Substitutions in a minibinder against an Nbr1 FW domain-containing protein

The target was the Nbr1 FW domain-containing protein from Levilinea saccharolytica.

Target sequence: MQVDAPTSTAVPTLTRPVTSGGGGGSVKATATSSYTDQAKILSTSPQDYSNMPAGRDFDAVWVLKNVGKRAWDTTFYIRHAGGNLKGANTDLVFLPKDVPVNGSVEMTVDFNAPSTPGAYTSYWELVNDDGVAFYRFYITINVPK

Starting binder sequence: NEEFDLIMAGVRQDPEFARAFRKRMRVFMRLLRRGELKSEEEARRVMRQMIPLMLDFLRERREARRRRRQ

Predicted starting complex, target first:
């Protein structure tokens, strides 16, 4: 059985918490912090739509690069921001180290694959020291029948 | 406990460490105010992440200060 309905509902929720200033998405927040804090993803493990047997414990690892104008410190964090999959133990993880401009960091989150077959997506945000989310990323797995 | 005593000693002895400690506490208090910590257990788990990060920074600060004196 697929769980598509919760996935579509979660997408609007993810957009709204990050952009709580209105309906125009993250334009104002992005413009305010447009180049000071900026990230890109270098890799995601496991790969998108990897098969995960029901009940399987697995780690997601995102490698995030600092392409902004200042270093990140360990008051920056990633947080769960929607989707039909949440972390097995916690939905908020601080950066484990300072990340200089052009540096990168591996961010790891434990998951447990749900029991019902279907596609599952976990949305996350990178949040700066002022509490402003400035980058969104995700992982999608498939629980096979 | 020993970890908290070390951190508080660092706060008393090193103004740069004290500023870093206050920044982390400000971030934690913001998480509480915004309801981003859904339970006491989650708040404790988040604080437990912060302690070793602060201890690592304290160690780096003490080593850097010792090298400058030599």
């Amino acid at each position: 059985m697929q769980v598509d309905a919760p996935t579509s509902t979660a997408v609007p929720t993810l957009t709204r918490p990050v952009t709580s200033g209105g309906g125009g998405g993250s334009v104002k927040a992005t413009a305010t912090s447009s180049y000071t804090d900026q990230a890109k993803i270098l890799s995601t493990s496991p790969q998108d739509y990897s098969n995960m047997p029901a009940g399987r414990d697995f780690d997601a690892v995102w490698v995030l690069k600092n392409v902004g104008k200042r270093a990140w410190d360990t008051t920056f964090y990633i947080r769960h921001a929607g989707g039909n999959l949440k972390g097995a133990n916690t939905d908020l993880v601080f950066l484990p180290k300072d990340v200089p401009v052009n540096g990168s960091v591996e961010m790891t989150v434990d998951f447990n694959a749900p029991s019902t077959p279907g596609a599952y997506t976990s949305y996350w945000e990178l949040v700066n020291d002022d509490g402003v989310a400035f980058y969104r990323f995700y992982i999608t797995i498939n629980v096979p029948k | 406990n020993e970890e908290f005593d070390l951190i508080m000693a660092g706060v008393r002895q090193d103004p740069e460490f004290a500023r870093a400690f206050r920044k982390r506490m400000r971030v934690f208090m913001r998480l509480l105010r915004r309801g981003e910590l859904k339970s006491e257990e989650e708040a404790r788990r988040v604080m437990r992440q912060m302690i070793p990060l602060m201890l690592d920074f304290l160690r780096e600060r003490r080593e850097a200060r010792r090298r400058r004196r030599q």

Nothing was tested in the laboratory; all structures and outcomes are computed predictions.

Step 1. Swapping R24→Y + R34→H + M50→V into the starting binder, the initial baseline, was predicted to leave it a much weaker binder. Y24 kept the hydrogen bond to target T74, and V50 still lay against target F94. The shorter H34 lost arginine's bond to the target G131 backbone, but the effects of the three substitutions could not be separated.

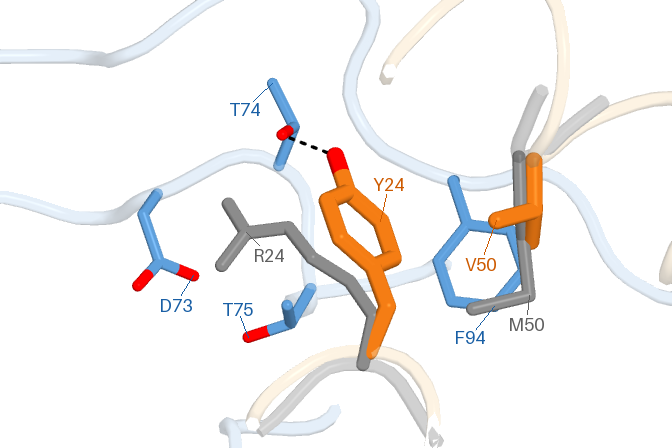
R24→Y + M50→V near target T74, T75 and F94, with old side chains gray, new ones orange and target residues blue. Throughout, dashed lines are the polar contacts of just the one model drawn; a bond that most other predictions lack is treated as absent in the text.

Step 2. Versus the baseline, the L53→F variant was predicted to be the weaker binder. In helix 3, L53 had rested on target T74, F94 and P96. Phenylalanine kept these contacts and added target L95, so lost contacts did not explain the result. The rigid ring may have fitted less comfortably.

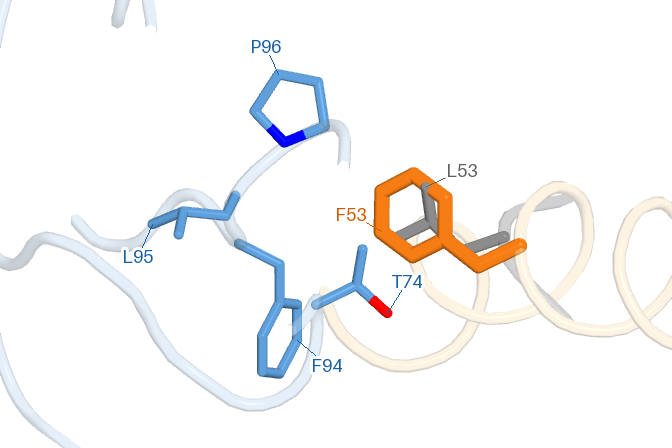
L53→F beside target T74, F94, L95 and P96.

Step 3. V27→W + R30→L + V46→F was computed to be a large regression. The binder could no longer be placed reliably on the target. The valines had touched target T75 and F94, where bulky rings might have caused crowding, and a leucine side chain could not replace R30's hydrogen bond to the target D129 backbone.

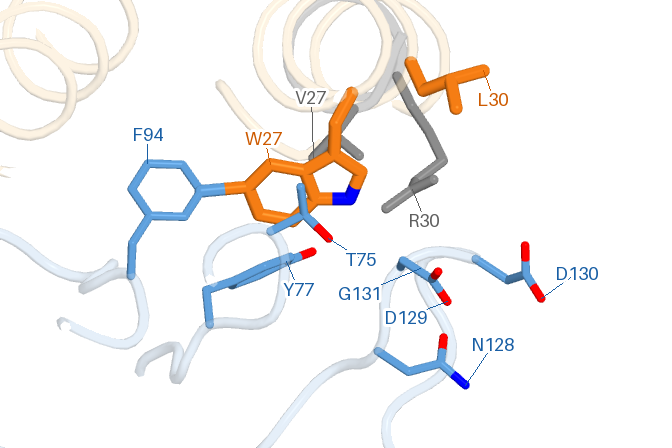
V27→W + R30→L with target T75, Y77, D129 and D130.

Step 4. Engineered into the baseline, R30→K + E36→K + Q49→V greatly loosened predicted binding. The binder shifted, and although K30 formed a salt bridge with target D130, loop residue K36 lost glutamate's links to target Y77 and R79. V49 touched target L92 and F94 but lacked the amide that had hydrogen-bonded to their backbone.

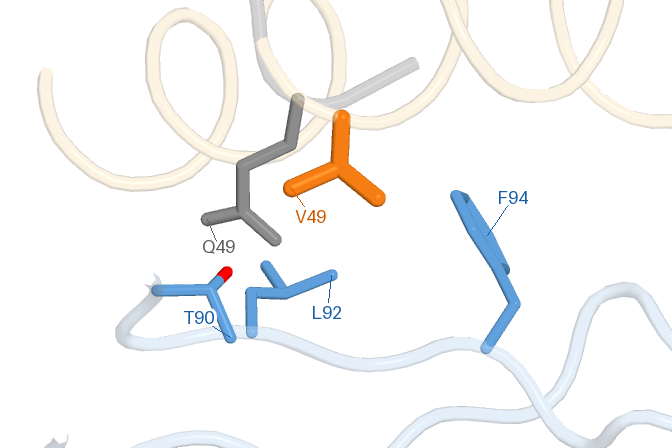
Q49→V near target T90, L92 and F94, with the old binder overlaid on the new pose.

Step 5. V27→D + L31→N + R45→E, compared with the baseline, was predicted to reduce affinity sharply. No dependable bound structure emerged. V27 and L31 of helix 2 had covered target T75, Y77 and L92, whereas R45 only grazed target N89. Burying a charge at position 27 was one plausible cost.

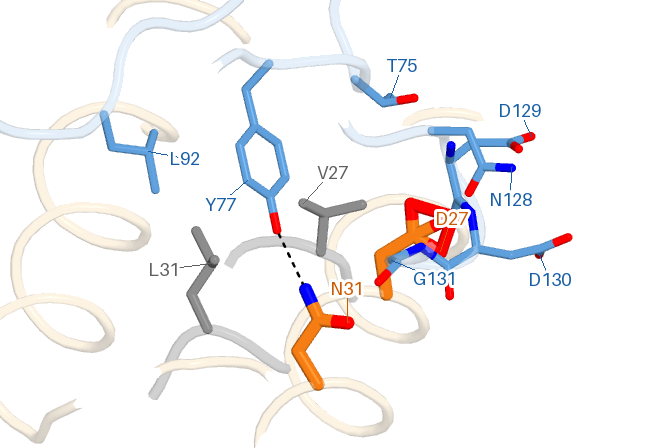
V27→D + L31→N with target T75, Y77 and L92.

Step 6. Following R30→N + M50→Y + L53→D, modelled binding was greatly reduced. N30 gave up arginine's hold on the target D129–G131 loop, while Y50 stayed against target F94. D53 hydrogen-bonded to target T74 but left target F94 and P96, nonpolar rings that probably suited a carboxylate poorly.

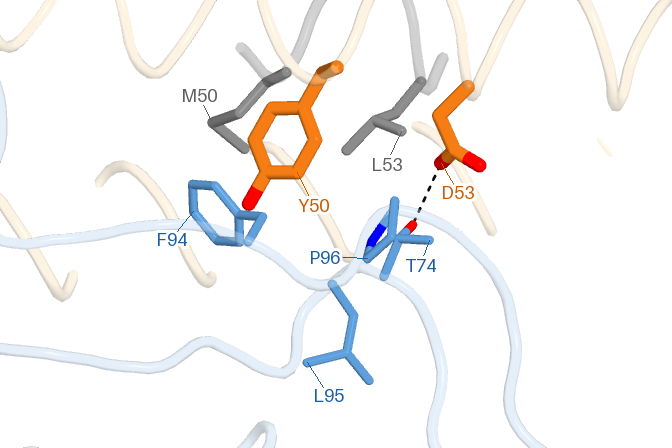
M50→Y + L53→D beside target T74, F94 and P96.

Step 7. Swapping in M50→I was expected to give a roughly equal binder, and the baseline was kept. Isoleucine met target F94 as methionine had, suggesting that this contact did not need methionine's length or flexibility.

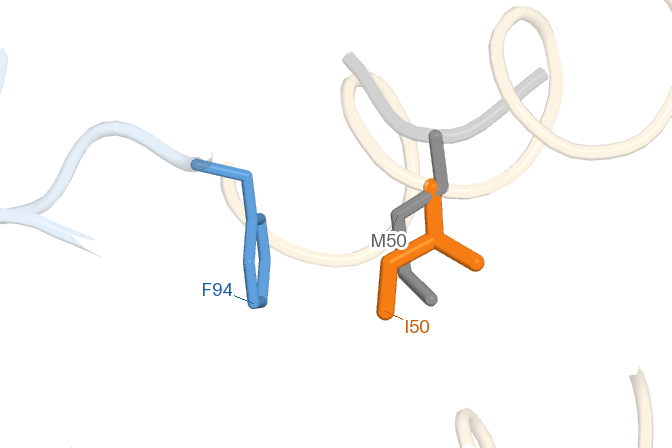
M50→I next to target F94.

Step 8. Against the baseline, the Q49→R variant was predicted to be by far the weaker binder. From helix 3, Q49 had lain against target F94 and hydrogen-bonded to the backbone of target L92 and F94. Arginine merely brushed target V93. Because this substitution came alone, it suggested that glutamine's reach and amide group matched the exposed backbone of that strand.

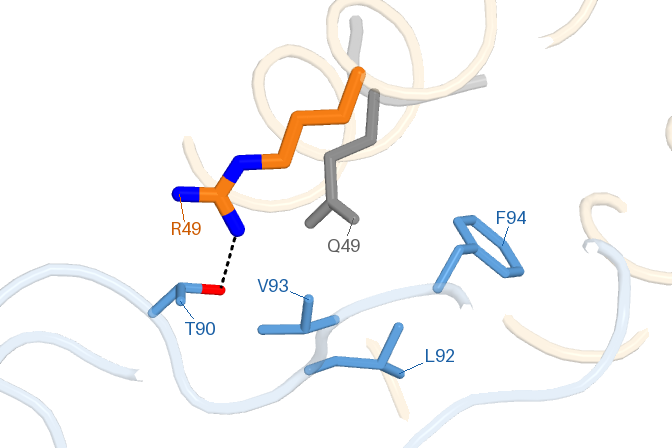
Q49→R alongside target L92, V93 and F94.

Step 9. E42→K + V46→Y + Q49→L amounted to a large predicted setback. K42 gained a salt bridge with target D91, but neither Y46 nor L49 kept a stable contact, where both predecessors had met target F94. The new ion pair apparently could not offset this, and binder K23 and R34 also came near the like charges of target R70 and R79.

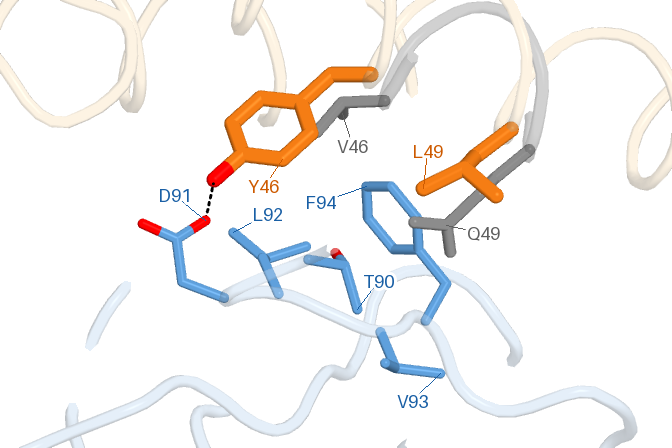
V46→Y + Q49→L near target D91, L92 and F94.

Step 10. Built into the baseline, Q13→N + R24→K + R34→E roughly preserved predicted binding and was not carried forward. Position 13, in helix 1, made no lasting contact either way. K24 kept arginine's contacts and added packing and a backbone hydrogen bond at target T74. E34 lost the bond to target G131, so that bond was either minor or compensated.

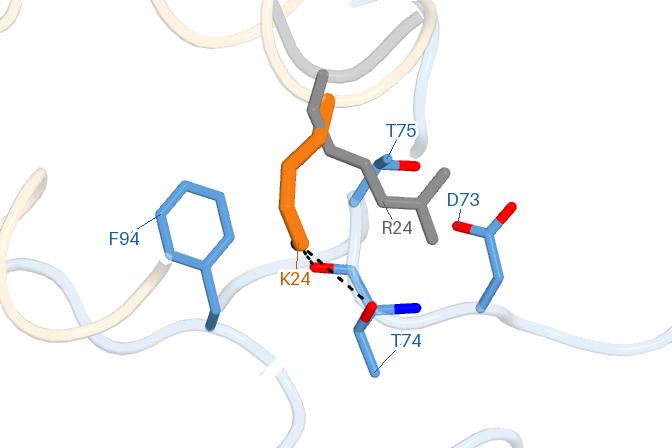
R24→K beside target D73, T74 and T75.

Step 11. K23→R + Q49→E + L53→Y was predicted to lower affinity greatly relative to the baseline. R23 retained the salt bridges to target D73 and D129 and bonded to target T75, but approached the positive target R70. Y53 touched only target T74. E49 disengaged, consistent with a carboxylate being unable to donate a hydrogen bond as glutamine does.

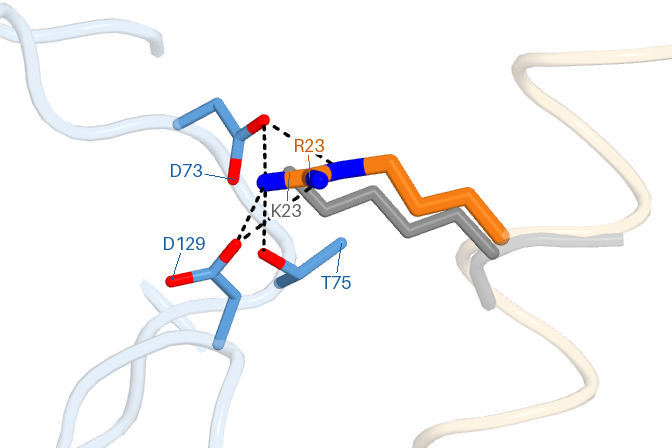
K23→R among target D73, T75 and D129.

Step 12. After L31→N + E36→R + M50→Q, computed binding was essentially unaltered, and the baseline stood. N31 and Q50 kept their predecessors' packing and added hydrogen bonds to target Y77 and the target T74 backbone, respectively. R36 replaced a salt bridge to target R79 with a like-charge contact, so gains and losses may have cancelled. The tolerance of N31 here pointed toward the other substitutions in step 5.

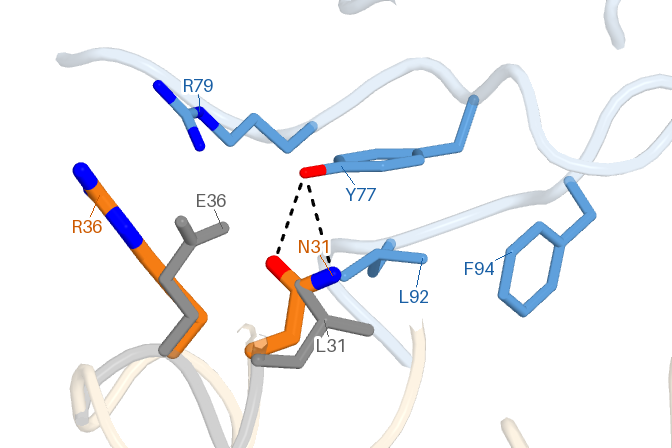
L31→N + E36→R near target Y77, R79 and L92.

Step 13. Swapping in R24→Q was predicted to make a stronger binder, which became the baseline. In helix 2, Q24 kept arginine's contacts with target T74 and T75, and also packed against T74 and bonded to its backbone. A shorter, neutral side chain seemed to suit this threonine loop. Elsewhere, binder E42, R45 and V46 gained contacts with target D91, N89 and L92, while R34 let go of target G131, suggesting that bond was dispensable.

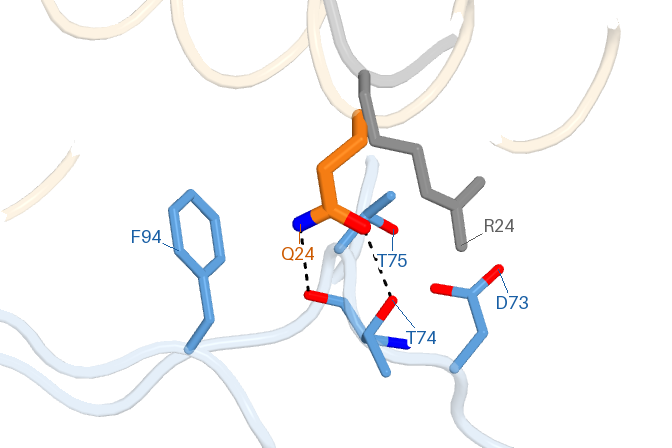
R24→Q beside target D73, T74 and T75.

Step 14. Versus the baseline carrying Q24, the R30→Y + R45→M + L53→Y variant was predicted to be a much weaker binder. Replacing the arginines removed hydrogen bonds to the backbone of target D129 and N89. Y53 lay on target L95 and P96, having left T74 and F94. As in step 11, tyrosine did not reproduce leucine's fit, although its share of the loss was unresolved.

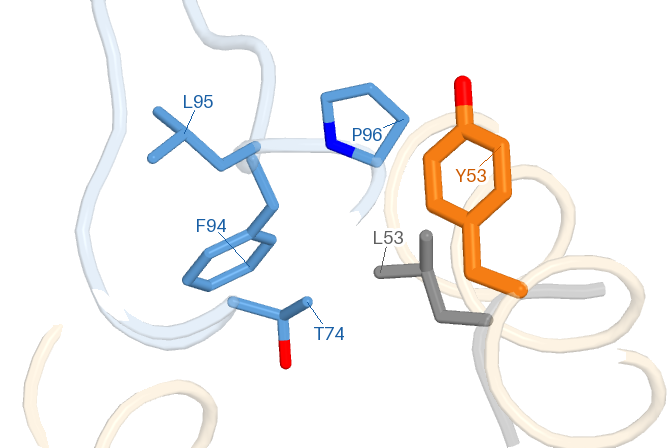
L53→Y with target T74, F94, L95 and P96.

Step 15. E42→Y + Q49→R + L53→V was modelled as a regression from the baseline. Y42 lost glutamate's bond to the target D91 backbone, R49 only skimmed target T90 and V93, and the smaller V53 no longer reached target F94. Binder V27 and L31 picked up contact with that ring, apparently without making up the difference.

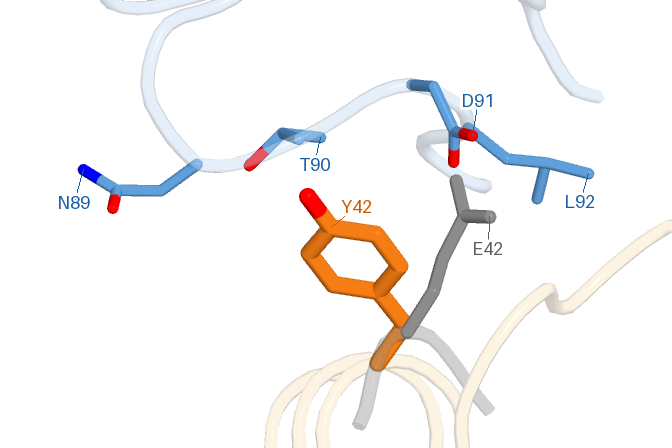
E42→Y near target N89, T90 and D91.

Step 16. Engineered into the baseline, M50→A + P52→D + F57→K tightened predicted binding and was kept. In helix 3, K57 formed a salt bridge with target D98, where phenylalanine had made no lasting contact. A50 largely withdrew from target F94, which binder L31 now touched, and position 52 stayed off the interface. Binder Q49 lost its bond to target L92. The new ion pair was a plausible source of the gain, but no variant isolated it.

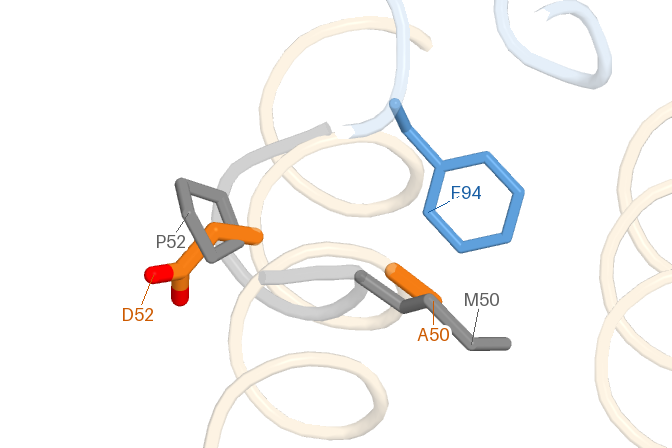
M50→A + P52→D with target F94.

The best design carried R24→Q + M50→A + P52→D + F57→K. Its interface was modelled with confidence, and it was predicted to bind far better than the starting design.

Final binder sequence: NEEFDLIMAGVRQDPEFARAFRKQMRVFMRLLRRGELKSEEEARRVMRQAIDLMLDKLRERREARRRRRQ

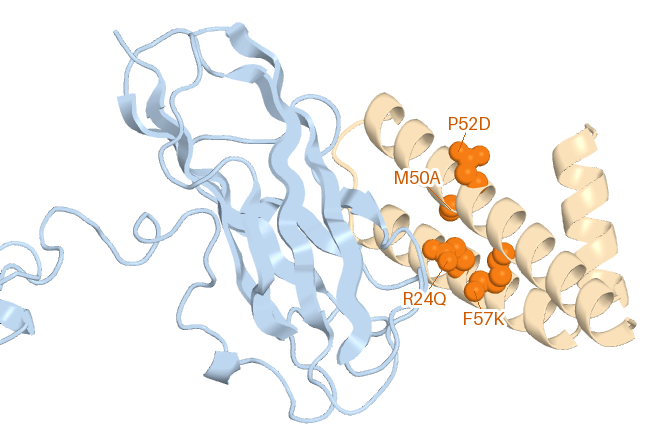
The whole final complex, with the target pale blue, the binder pale orange and side chains that differ from the start as orange spheres.

Overall, the predictions favored a binder that surrounded target F94 and its neighbours with aliphatic side chains (V27, L31, V46 and L53) and used glutamines at positions 24 and 49 to bond to the target backbone at T74 and F94. Single substitutions supported Q24, Q49 and L53 most directly. Around this core, the favored design paired binder K23 with target D73 and D129, binder E36 with target R79, and binder K57 with target D98, while R30 and R45 bonded to the target backbone, although none of these was tested alone. Position 50 accepted several side chains, and R34's contact appeared expendable. The predictions argued against replacing Q49 or putting an aromatic ring at position 53 and, from combined substitutions only, against bulky rings at 27 or 46 and acidic side chains at 27 or 53.